# A minibinder for the helices and loops of a MarR regulator

The surface this binder covers is a patch of helices and two short loops on a DNA-binding MarR family transcriptional regulator from Aurantimonas. One loop presents histidine, alanine and glycine. The other carries valines and an arginine, and leads into a helix with a mix of polar, charged and nonpolar side chains.

Target sequence: MLQDPIVIRGAKSKMPTEEAVNALGVDAAEVALVLKLLSIARSIRAMMGLKLAELGLHAGQDELLLALVPEGTVSVSRLADTLVVRPSTVSKMLDRLVTAGLVERAEDPRDGRRTVVRMTSSGVEMQGRIREVWQGLENELQDIPDQGAATQSLQALQQILNAKLRRLR

The starting binder, 65 residues long: MSKAERKLFLAILDYFLDNGLLKAEDFKDEDKLRDKGYDAYIDNGMDAFEADRKLDYLVEWAKEQ

The two are predicted to dock like this:
């Protein structure tokens, strides 16, 4: 029945999340607007991650593929600058995309020490599917009541935050 | 880093060590730590941008040990 030693040390089912840790320390009556906004952002990212996982992608790979062009190449250094991550992180992201057959590396013909990246035909197709995922999430948000009013309130909040930030400098 | 962020960081680090995703030897070389840490974060659902930021903190934390 039970197999030895299936639930032994190191058998936690999931990496701890901010929600699991936060649930220990936050009273629901004290949930301020700030905490609500942060929670909403996490929910949207989680929904996107689930949809990307159906495509065989980890969260973040969508942005790397969207930074590539359907025809031509982009350098690793430019990708690192565009994505605001270390070149080593781009390299790890690319390793996984190369394994998935979505991109390929090549040497820059103008500088053989530089690596450039090109999408394969499968990569171009996947880029299109990623755009569909993003559009699909946008469409799901239109199902909420008063979506226009919600957008208007968020714009007003952004304006208030920008004014306050400008004042703080 | 906030107290909440530090608490989560340490809980995840404990999880990685408990599950063999990181080992003591990985902390001896920054490049090795980033390589193994990236895989640990990504394979457990963290997006690449957050992982990139967490790896910077992980490396700095390791220097203090």
């Amino acid at each position: 029945m039970l197999q030895d030693p299936i639930v032994i040390r190191g058998a936690k089912s999931k990496m701890p999340t901010e929600e699991a840790v936060n649930a220990l320390g936050v009273d629901a009556a004290e949930v301020a607007l700030v905490l609500k906004l942060l929670s909403i952002a996490r929910s949207i990212r989680a929904m996107m991650g689930l949809k990307l996982a159906e495509l065989g992608l980890h969260a973040g790979q969508d942005e790397l593929l969207l930074a590539l062009v359907p025809e031509g190449t982009v350098s690793v250094s430019r990708l690192a600058d565009t994505l605001v991550v270390r070149p080593s992180t781009v390299s790890k992201m690319l390793d996984r995309l190369v394994t998935a057959g979505l991109v390929e590396r090549a040497e820059d013909p103008r500088d053989g020490r530089r690596t450039v990246v090109r999408m394969t035909s499968s990569g171009v197709e996947m880029q299109g599917r990623i755009r569909e995922v993003w559009q699909g999430l946008e469409n799901e948000l239109q199902d909420i009541p008063d979506q226009g009013a919600a957008t208007q309130s968020l714009q007003a909040l952004q304006q208030i935050l920008n004014a306050k930030l400008r004042r703080l400098r | 880093m906030s107290k909440a962020e530090r608490k989560l960081f340490l809980a995840i680090l404990d999880y990685f060590l408990d599950n063999g995703l990181l080992k003591a030897e990985d902390f001896k070389d920054e490049d090795k730590l980033r390589d193994k840490g990236y895989d640990a974060y990504i394979d457990n659902g963290m997006d690449a941008f957050e992982a990139d930021r967490k790896l910077d903190y992980l490396v700095e934390w390791a220097k203090e040990q």

Every structure and outcome here comes from computation, and nothing has been measured. A script picks the substitutions, and each mutant is built on the best design so far and compared with it. Substitutions always belong to the binder, and target residues are identified as such.

## Binder helix 1, with sites in helices 3 and 4

Q: What does F16L/N44D do? It trims an aromatic residue in helix 1 and adds a negative charge to helix 3. The starting design has no reliable placement on the target, so neither original residue has known partners.

A: Computed binding goes down, and the starting design stays. The mutant cannot be placed reliably either, which leaves no contacts to explain the drop.

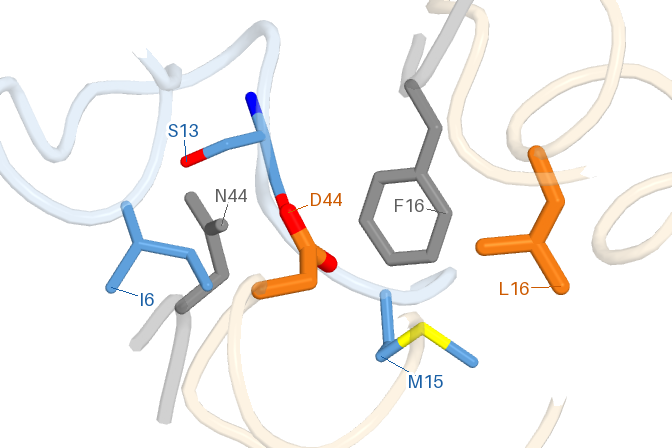
F16L/N44D near target I6, S13 and M15, with old side chains in gray, new ones in orange and target residues in blue. Throughout, dashed lines are the polar contacts of just the one model drawn; the discussion ignores those that don't recur across predictions.

Q: What about A4E, which puts a longer, acidic side chain near the beginning of helix 1?

A: The prediction hardly moves, so A4 is kept. How the binder sits on the target remains uncertain.

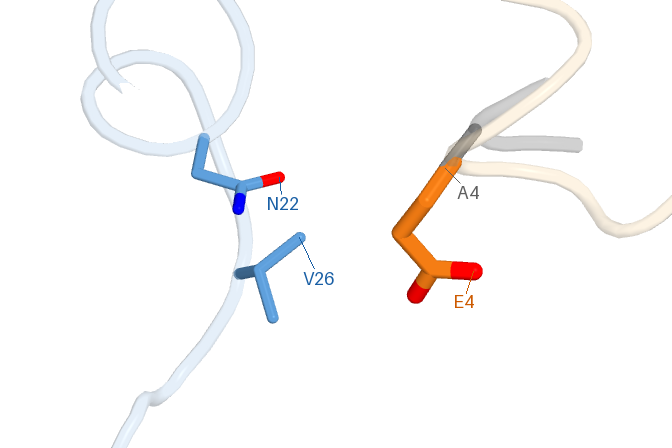
A4E with target N22 and V26.

Q: Farther along helix 1, N19V exchanges a polar amide for a branched, nonpolar group. Does that matter?

A: By the model, the mutant is about as likely to bind as before. No clear binding arrangement emerges, and the substitution is left behind.

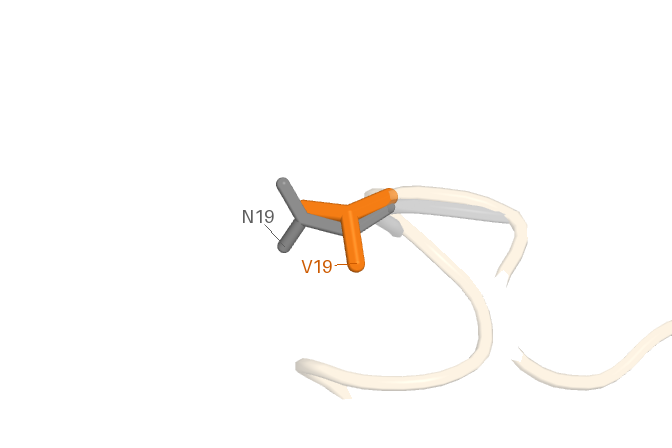
N19V, with no target residue close enough to be drawn.

Q: How does A4V/F49M fare, with a little more bulk in helix 1 and a flexible methionine replacing a ring in helix 4?

A: Computed binding is essentially unchanged and the placement is still unresolved, so neither is carried forward. Position 4 has now taken both a charged and a nonpolar replacement with little apparent effect.

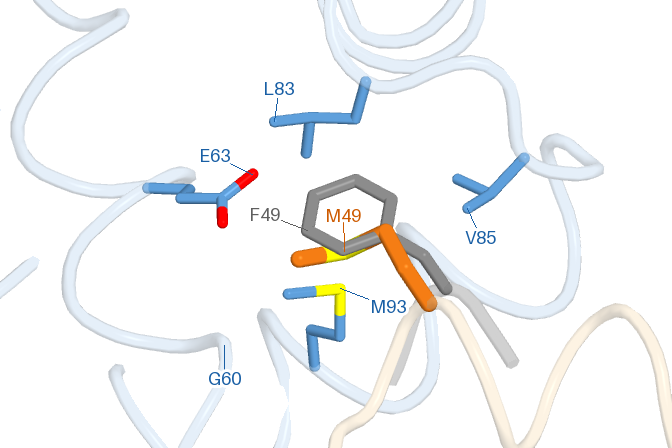
F49M with target G60, E63, L83, V85 and M93.

## Around binder helices 3 and 4

Q: D43Q/D47P removes an acid from helix 3 and another from the loop after it, neither with an assignable partner. What follows?

A: The pair is expected to hurt and is dropped. Losing negative charge or stiffening the loop with proline might be responsible, but there is no dependable complex in which to check.

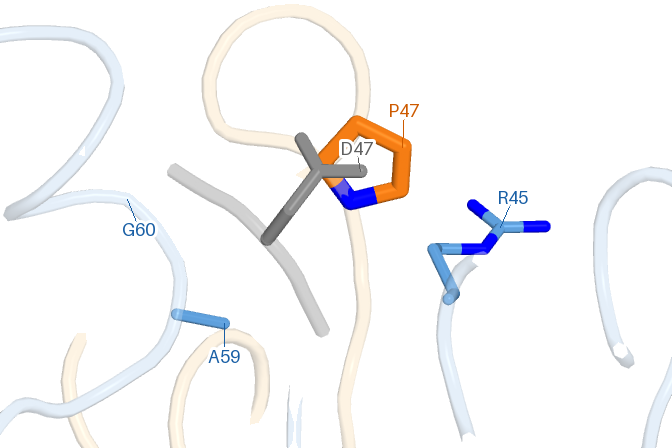
D47P with target R45, A59 and G60.

Q: What if F49A alone cuts the helix 4 ring back to a methyl group?

A: This mutant is predicted to bind worse, so F49 remains. Its contacts are unknown, but since methionine is tolerated here alongside A4V, the position may need a sizeable nonpolar side chain.

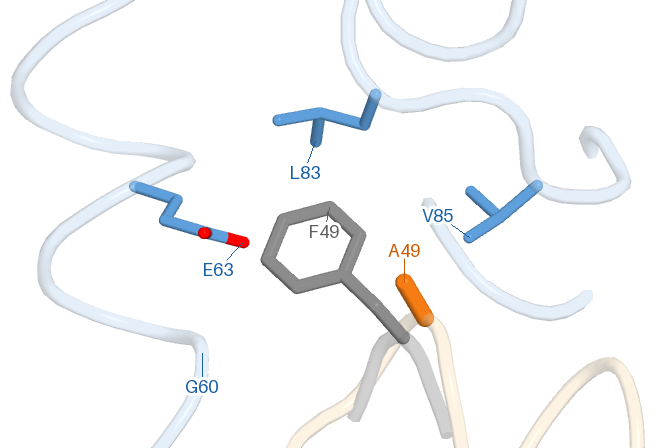
F49A with target G60, E63, L83 and V85.

Q: D18W/N44M replaces small polar residues in helices 1 and 3 with larger, greasier ones. Which way does the prediction go?

A: The calculation disfavors the pair, and it is discarded. The extra hydrophobic surface gives the binder no definite seat, and the cause of the decline is unclear.

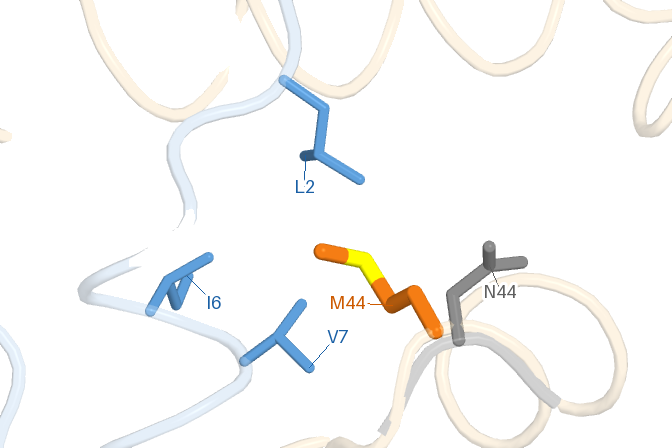
N44M with target L2, I6 and V7, the old binder laid onto the new pose.

Q: What happens with I12S/D39Y, which makes a helix 1 position small and polar and trades a helix 3 acid for an aromatic ring?

A: Binding becomes less likely, by the model, and the starting design stands. With the complex still undefined, the loss cannot be traced to either substitution.

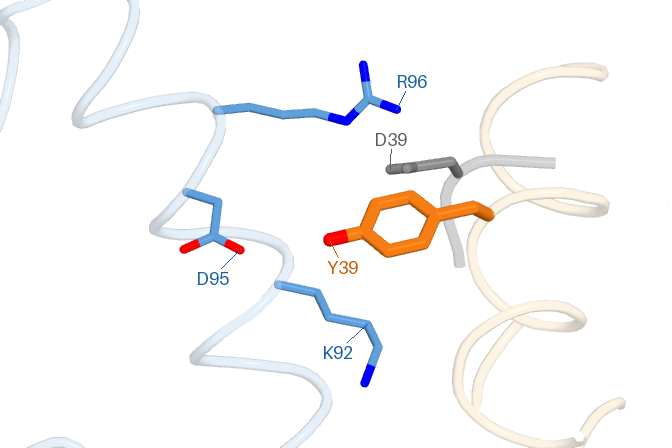
D39Y with target K92, D95 and R96.

Q: A48D puts a carboxylate at the beginning of helix 4, where the alanine has no established partner. What is the effect?

A: Computed binding goes up sharply, and this becomes the best design so far. The binder now takes a well-defined position. D48 hydrogen-bonds to target H58, its backbone hydrogen-bonds to the backbone of target A59, and it rests against target G60 and M93.

A short acid plausibly suits this spot because it can accept a hydrogen bond from histidine while letting the two main chains approach closely. That may fix the alignment of the whole interface.

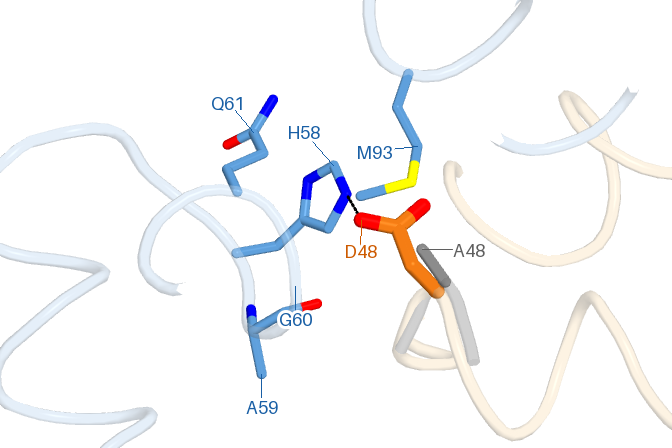
A48D with target H58, A59, G60, Q61 and M93.

Q: With D48 in place, what does N19S/Y38W do? N19 in helix 1 touches target A11, while Y38 in helix 3 lies against target T89, K92, M93 and R96.

A: The mutant is predicted to bind far worse and is set aside. It loses the defined placement. Tryptophan may be too bulky for the space tyrosine fills along the target helix, although N19S could contribute too.

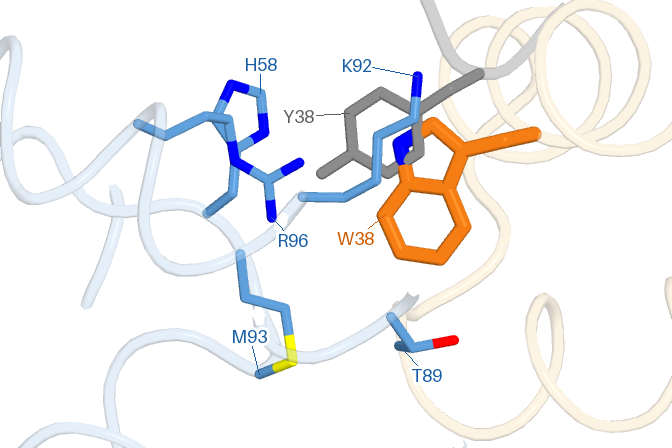
Y38W with target H58, T89, K92, M93 and R96.

Q: How about D48A/D52N, neutralizing two acids in helix 4? D48 holds target H58 and A59. D52 sits against target V85 and T89, with hydrogen bonds to target T89 and the backbone of target R86.

A: The calculation strongly disfavors it, and both aspartates stay. The complex becomes uncertain again. Undoing A48D could account for that by itself, so this says little about asparagine at position 52.

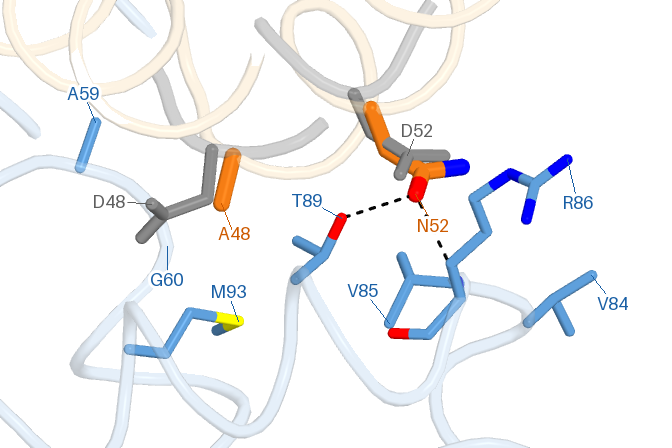
D48A/D52N with target A59, G60, V85, R86, T89 and M93.

## The contact with target R86

Q: R34 in binder helix 3 leans on target R86, bringing like charges close together. What comes of R34Y?

A: Computed binding falls steeply, and R34 is retained. The tyrosine touches target S88 and hydrogen-bonds to target S88 and T89, including the latter's backbone. These attractive-looking contacts do not explain the result. Arginine may supply something tyrosine cannot, such as a charge that steadies the binder's own acidic helix.

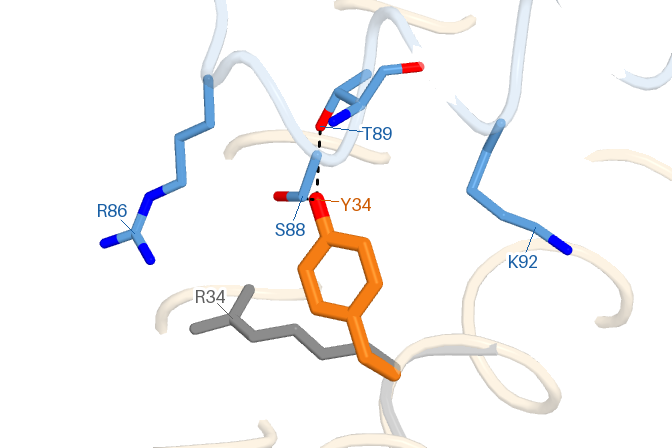
R34Y with target R86, S88, T89 and K92.

Q: And R34M, which keeps a long, flexible side chain at the position beside target R86 but removes the charge?

A: It is expected to hurt a great deal and is not kept. The binder no longer has a trustworthy position. Length and flexibility seem insufficient, which suggests that arginine's charged tip is useful despite its positive neighbor.

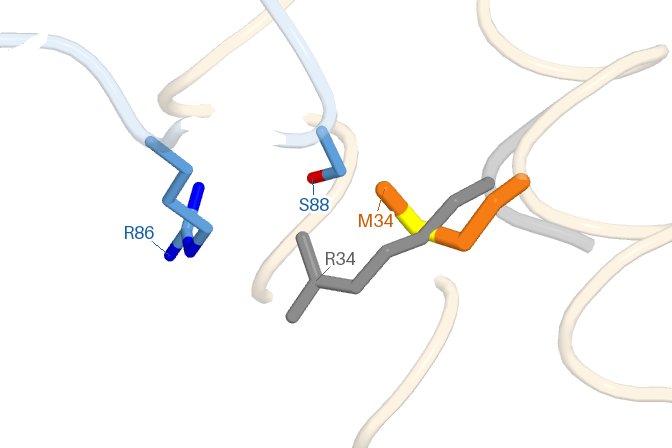
R34M with target R86 and S88.

## The target's N-terminal stretch and the main patch

Q: What does I12D/M46A change? I12 in helix 1 rests on target M15 and P16, and M46, in the loop before helix 4, only grazes target M15.

A: The mutant is predicted to bind better, and both substitutions join A48D in the best design so far. Neither new residue keeps a consistent contact with the target. The binder shifts, and its L8 also leaves target P16, T17 and E18.

Contact with this N-terminal stretch appears dispensable, and releasing it may let helices 3 and 4 settle more comfortably. The credit cannot be divided between the two substitutions.

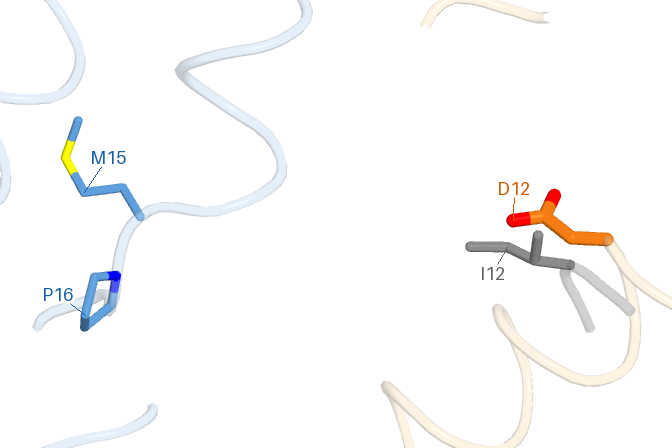
I12D with target M15 and P16.

Q: What about F49K/D52Y in helix 4? F49 lies against target G60, E63 and V85, and D52 hydrogen-bonds to target T89 and the backbone of target R86.

A: By the model, this mutant is much less likely to bind, so it is dropped. No convincing arrangement survives. Lysine lacks the ring's broad nonpolar face, and tyrosine is probably too large to reproduce aspartate's close hydrogen bonds. Either could be the cause.

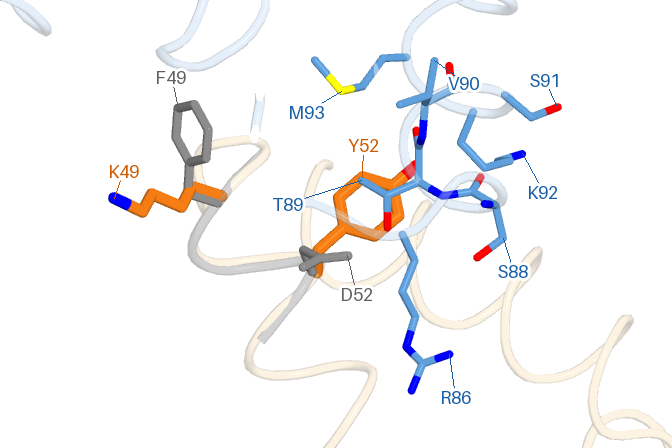
F49K/D52Y laid onto the earlier design's pose, with target residues including R86, S88, T89, K92 and M93.

Q: How does L8R/D35S fare? L8 in helix 1 now has no lasting target contact, while D35 in helix 3 forms a salt bridge with target K92.

A: The calculation favors it, and both substitutions are carried forward in the best design so far. The binder shifts again. S35 touches target K92 and hydrogen-bonds to it, while R8 finds no regular partner on the target.

A small neutral group may be enough for that lysine, and arginine may suit an exposed helix position better than leucine does. Neither substitution is tested alone, so the source of the gain stays open.

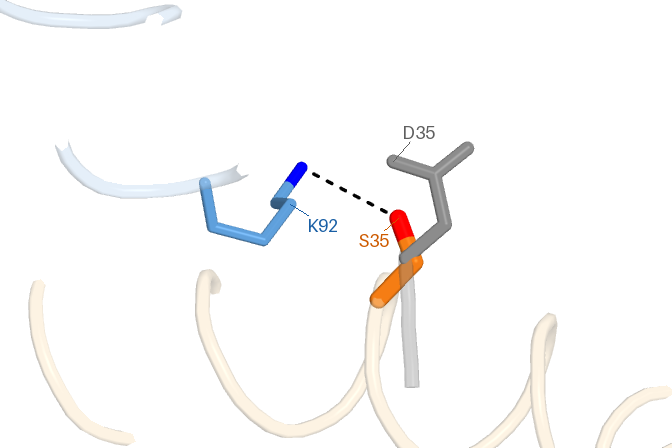
D35S with target K92.

## The target loops around R86 and A59

Q: E50L/D56W turns two helix 4 acids into hydrophobic residues. E50 has no persistent target contact, while D56 lies against target R86 and forms a salt bridge with it. What is the result?

A: Computed binding drops a long way, and both acids are kept. The binder's position becomes unclear. Losing the salt bridge is the likeliest reason, especially as D56 may offset the repulsion between binder R34 and target R86, but E50L could share the blame.

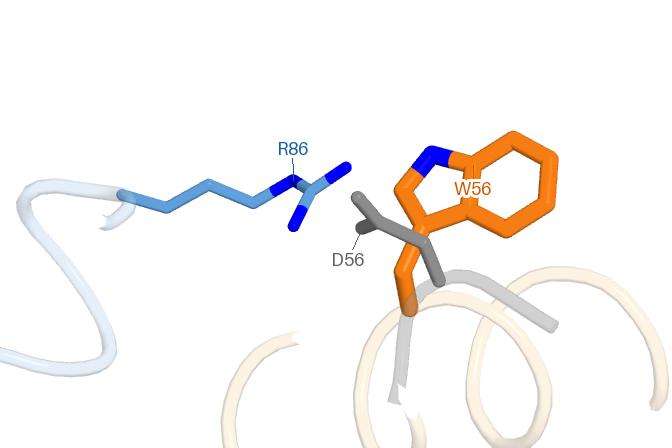
D56W with target R86.

Q: What does R34W do, placing a broad indole ring where the binder's arginine meets target R86?

A: The mutant is predicted to bind much worse, so R34 stays. Tryptophan touches target R86 and S88 and hydrogen-bonds to that serine, but the binder moves and its Y38 loses contact with target T89. Bulk may add to the trouble here. Since the slimmer methionine also does badly, the common cause is more likely the loss of arginine itself.

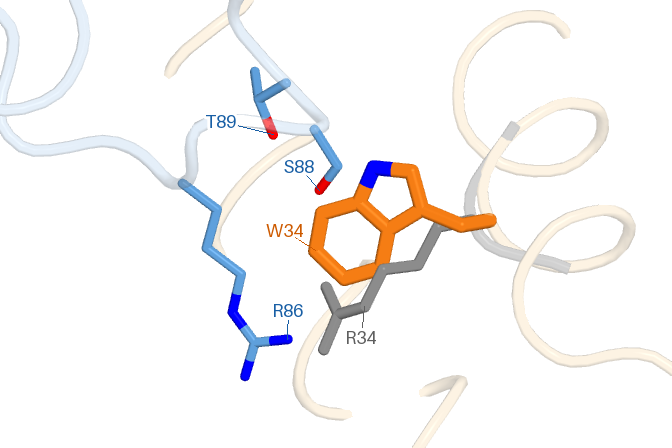
R34W with target R86, S88 and T89.

Q: What follows from D47L/D52Y? D47 in the binder's loop touches target A59, and D52 in helix 4 nestles against target V85 while hydrogen-bonding to target T89 and the backbone of target R86.

A: The pair is heavily disfavored by the calculation and is not adopted. The binder cannot be placed with any certainty. Both mutants containing D52Y behave this way, which casts suspicion on the tyrosine, though each carries another substitution.

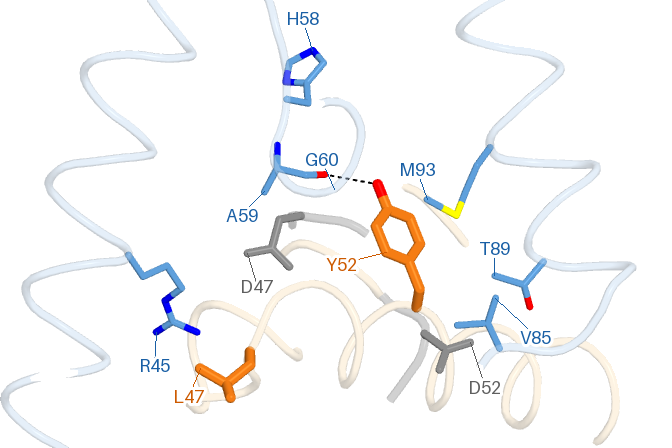
D47L/D52Y with target residues including H58, A59, G60, V85 and T89.

## The whole interface

The best design overall is L8R/I12D/D35S/M46A/A48D. It is predicted to bind far better than the starting design, and its interface is modelled with confidence.

Its sequence: MSKAERKRFLADLDYFLDNGLLKAEDFKDEDKLRSKGYDAYIDNGADDFEADRKLDYLVEWAKEQ

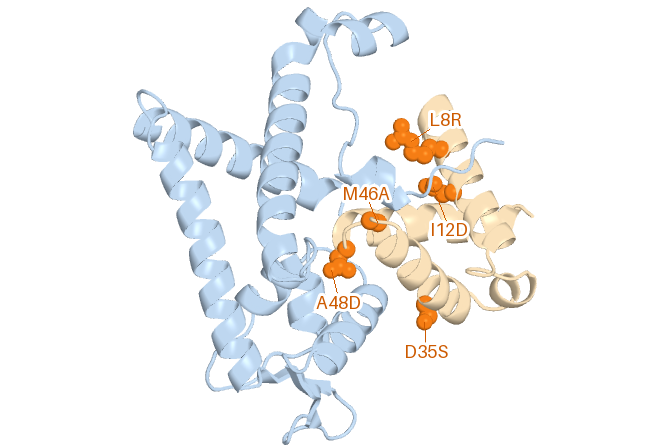
The final complex, with the target in pale blue, the binder in pale orange and side chains that differ from the start as orange spheres.

The predictions favor a binder that meets the target's two loops with short acids from helix 4. The clearest case is D48, which engages target H58 and the neighboring backbone and alone brings a large computed gain. D52 hydrogen-bonds to target T89 and the backbone of target R86, and D56 pairs with that arginine's charge. Position 49 appears to need nonpolar bulk, with phenylalanine lying against target R45, G60, E63 and V85.

On helix 3, the favored design sets Y38 against target T89, K92, M93 and R96, and I42 against target H58 and R96. Polar groups surround them: D39 forms salt bridges with target K92 and R96, D43 pairs with target R96, and S35 hydrogen-bonds to target K92. These roles rest on the modelled structure and, at most, on paired substitutions. Helix 1 need not grip the target's N-terminal stretch.

The predictions argue against replacing the interface acids with large hydrophobic residues, shrinking or charging F49 and, more tentatively, enlarging Y38. They also favor arginine at position 34 over tyrosine, methionine or tryptophan, even though it sits beside a like charge on the target.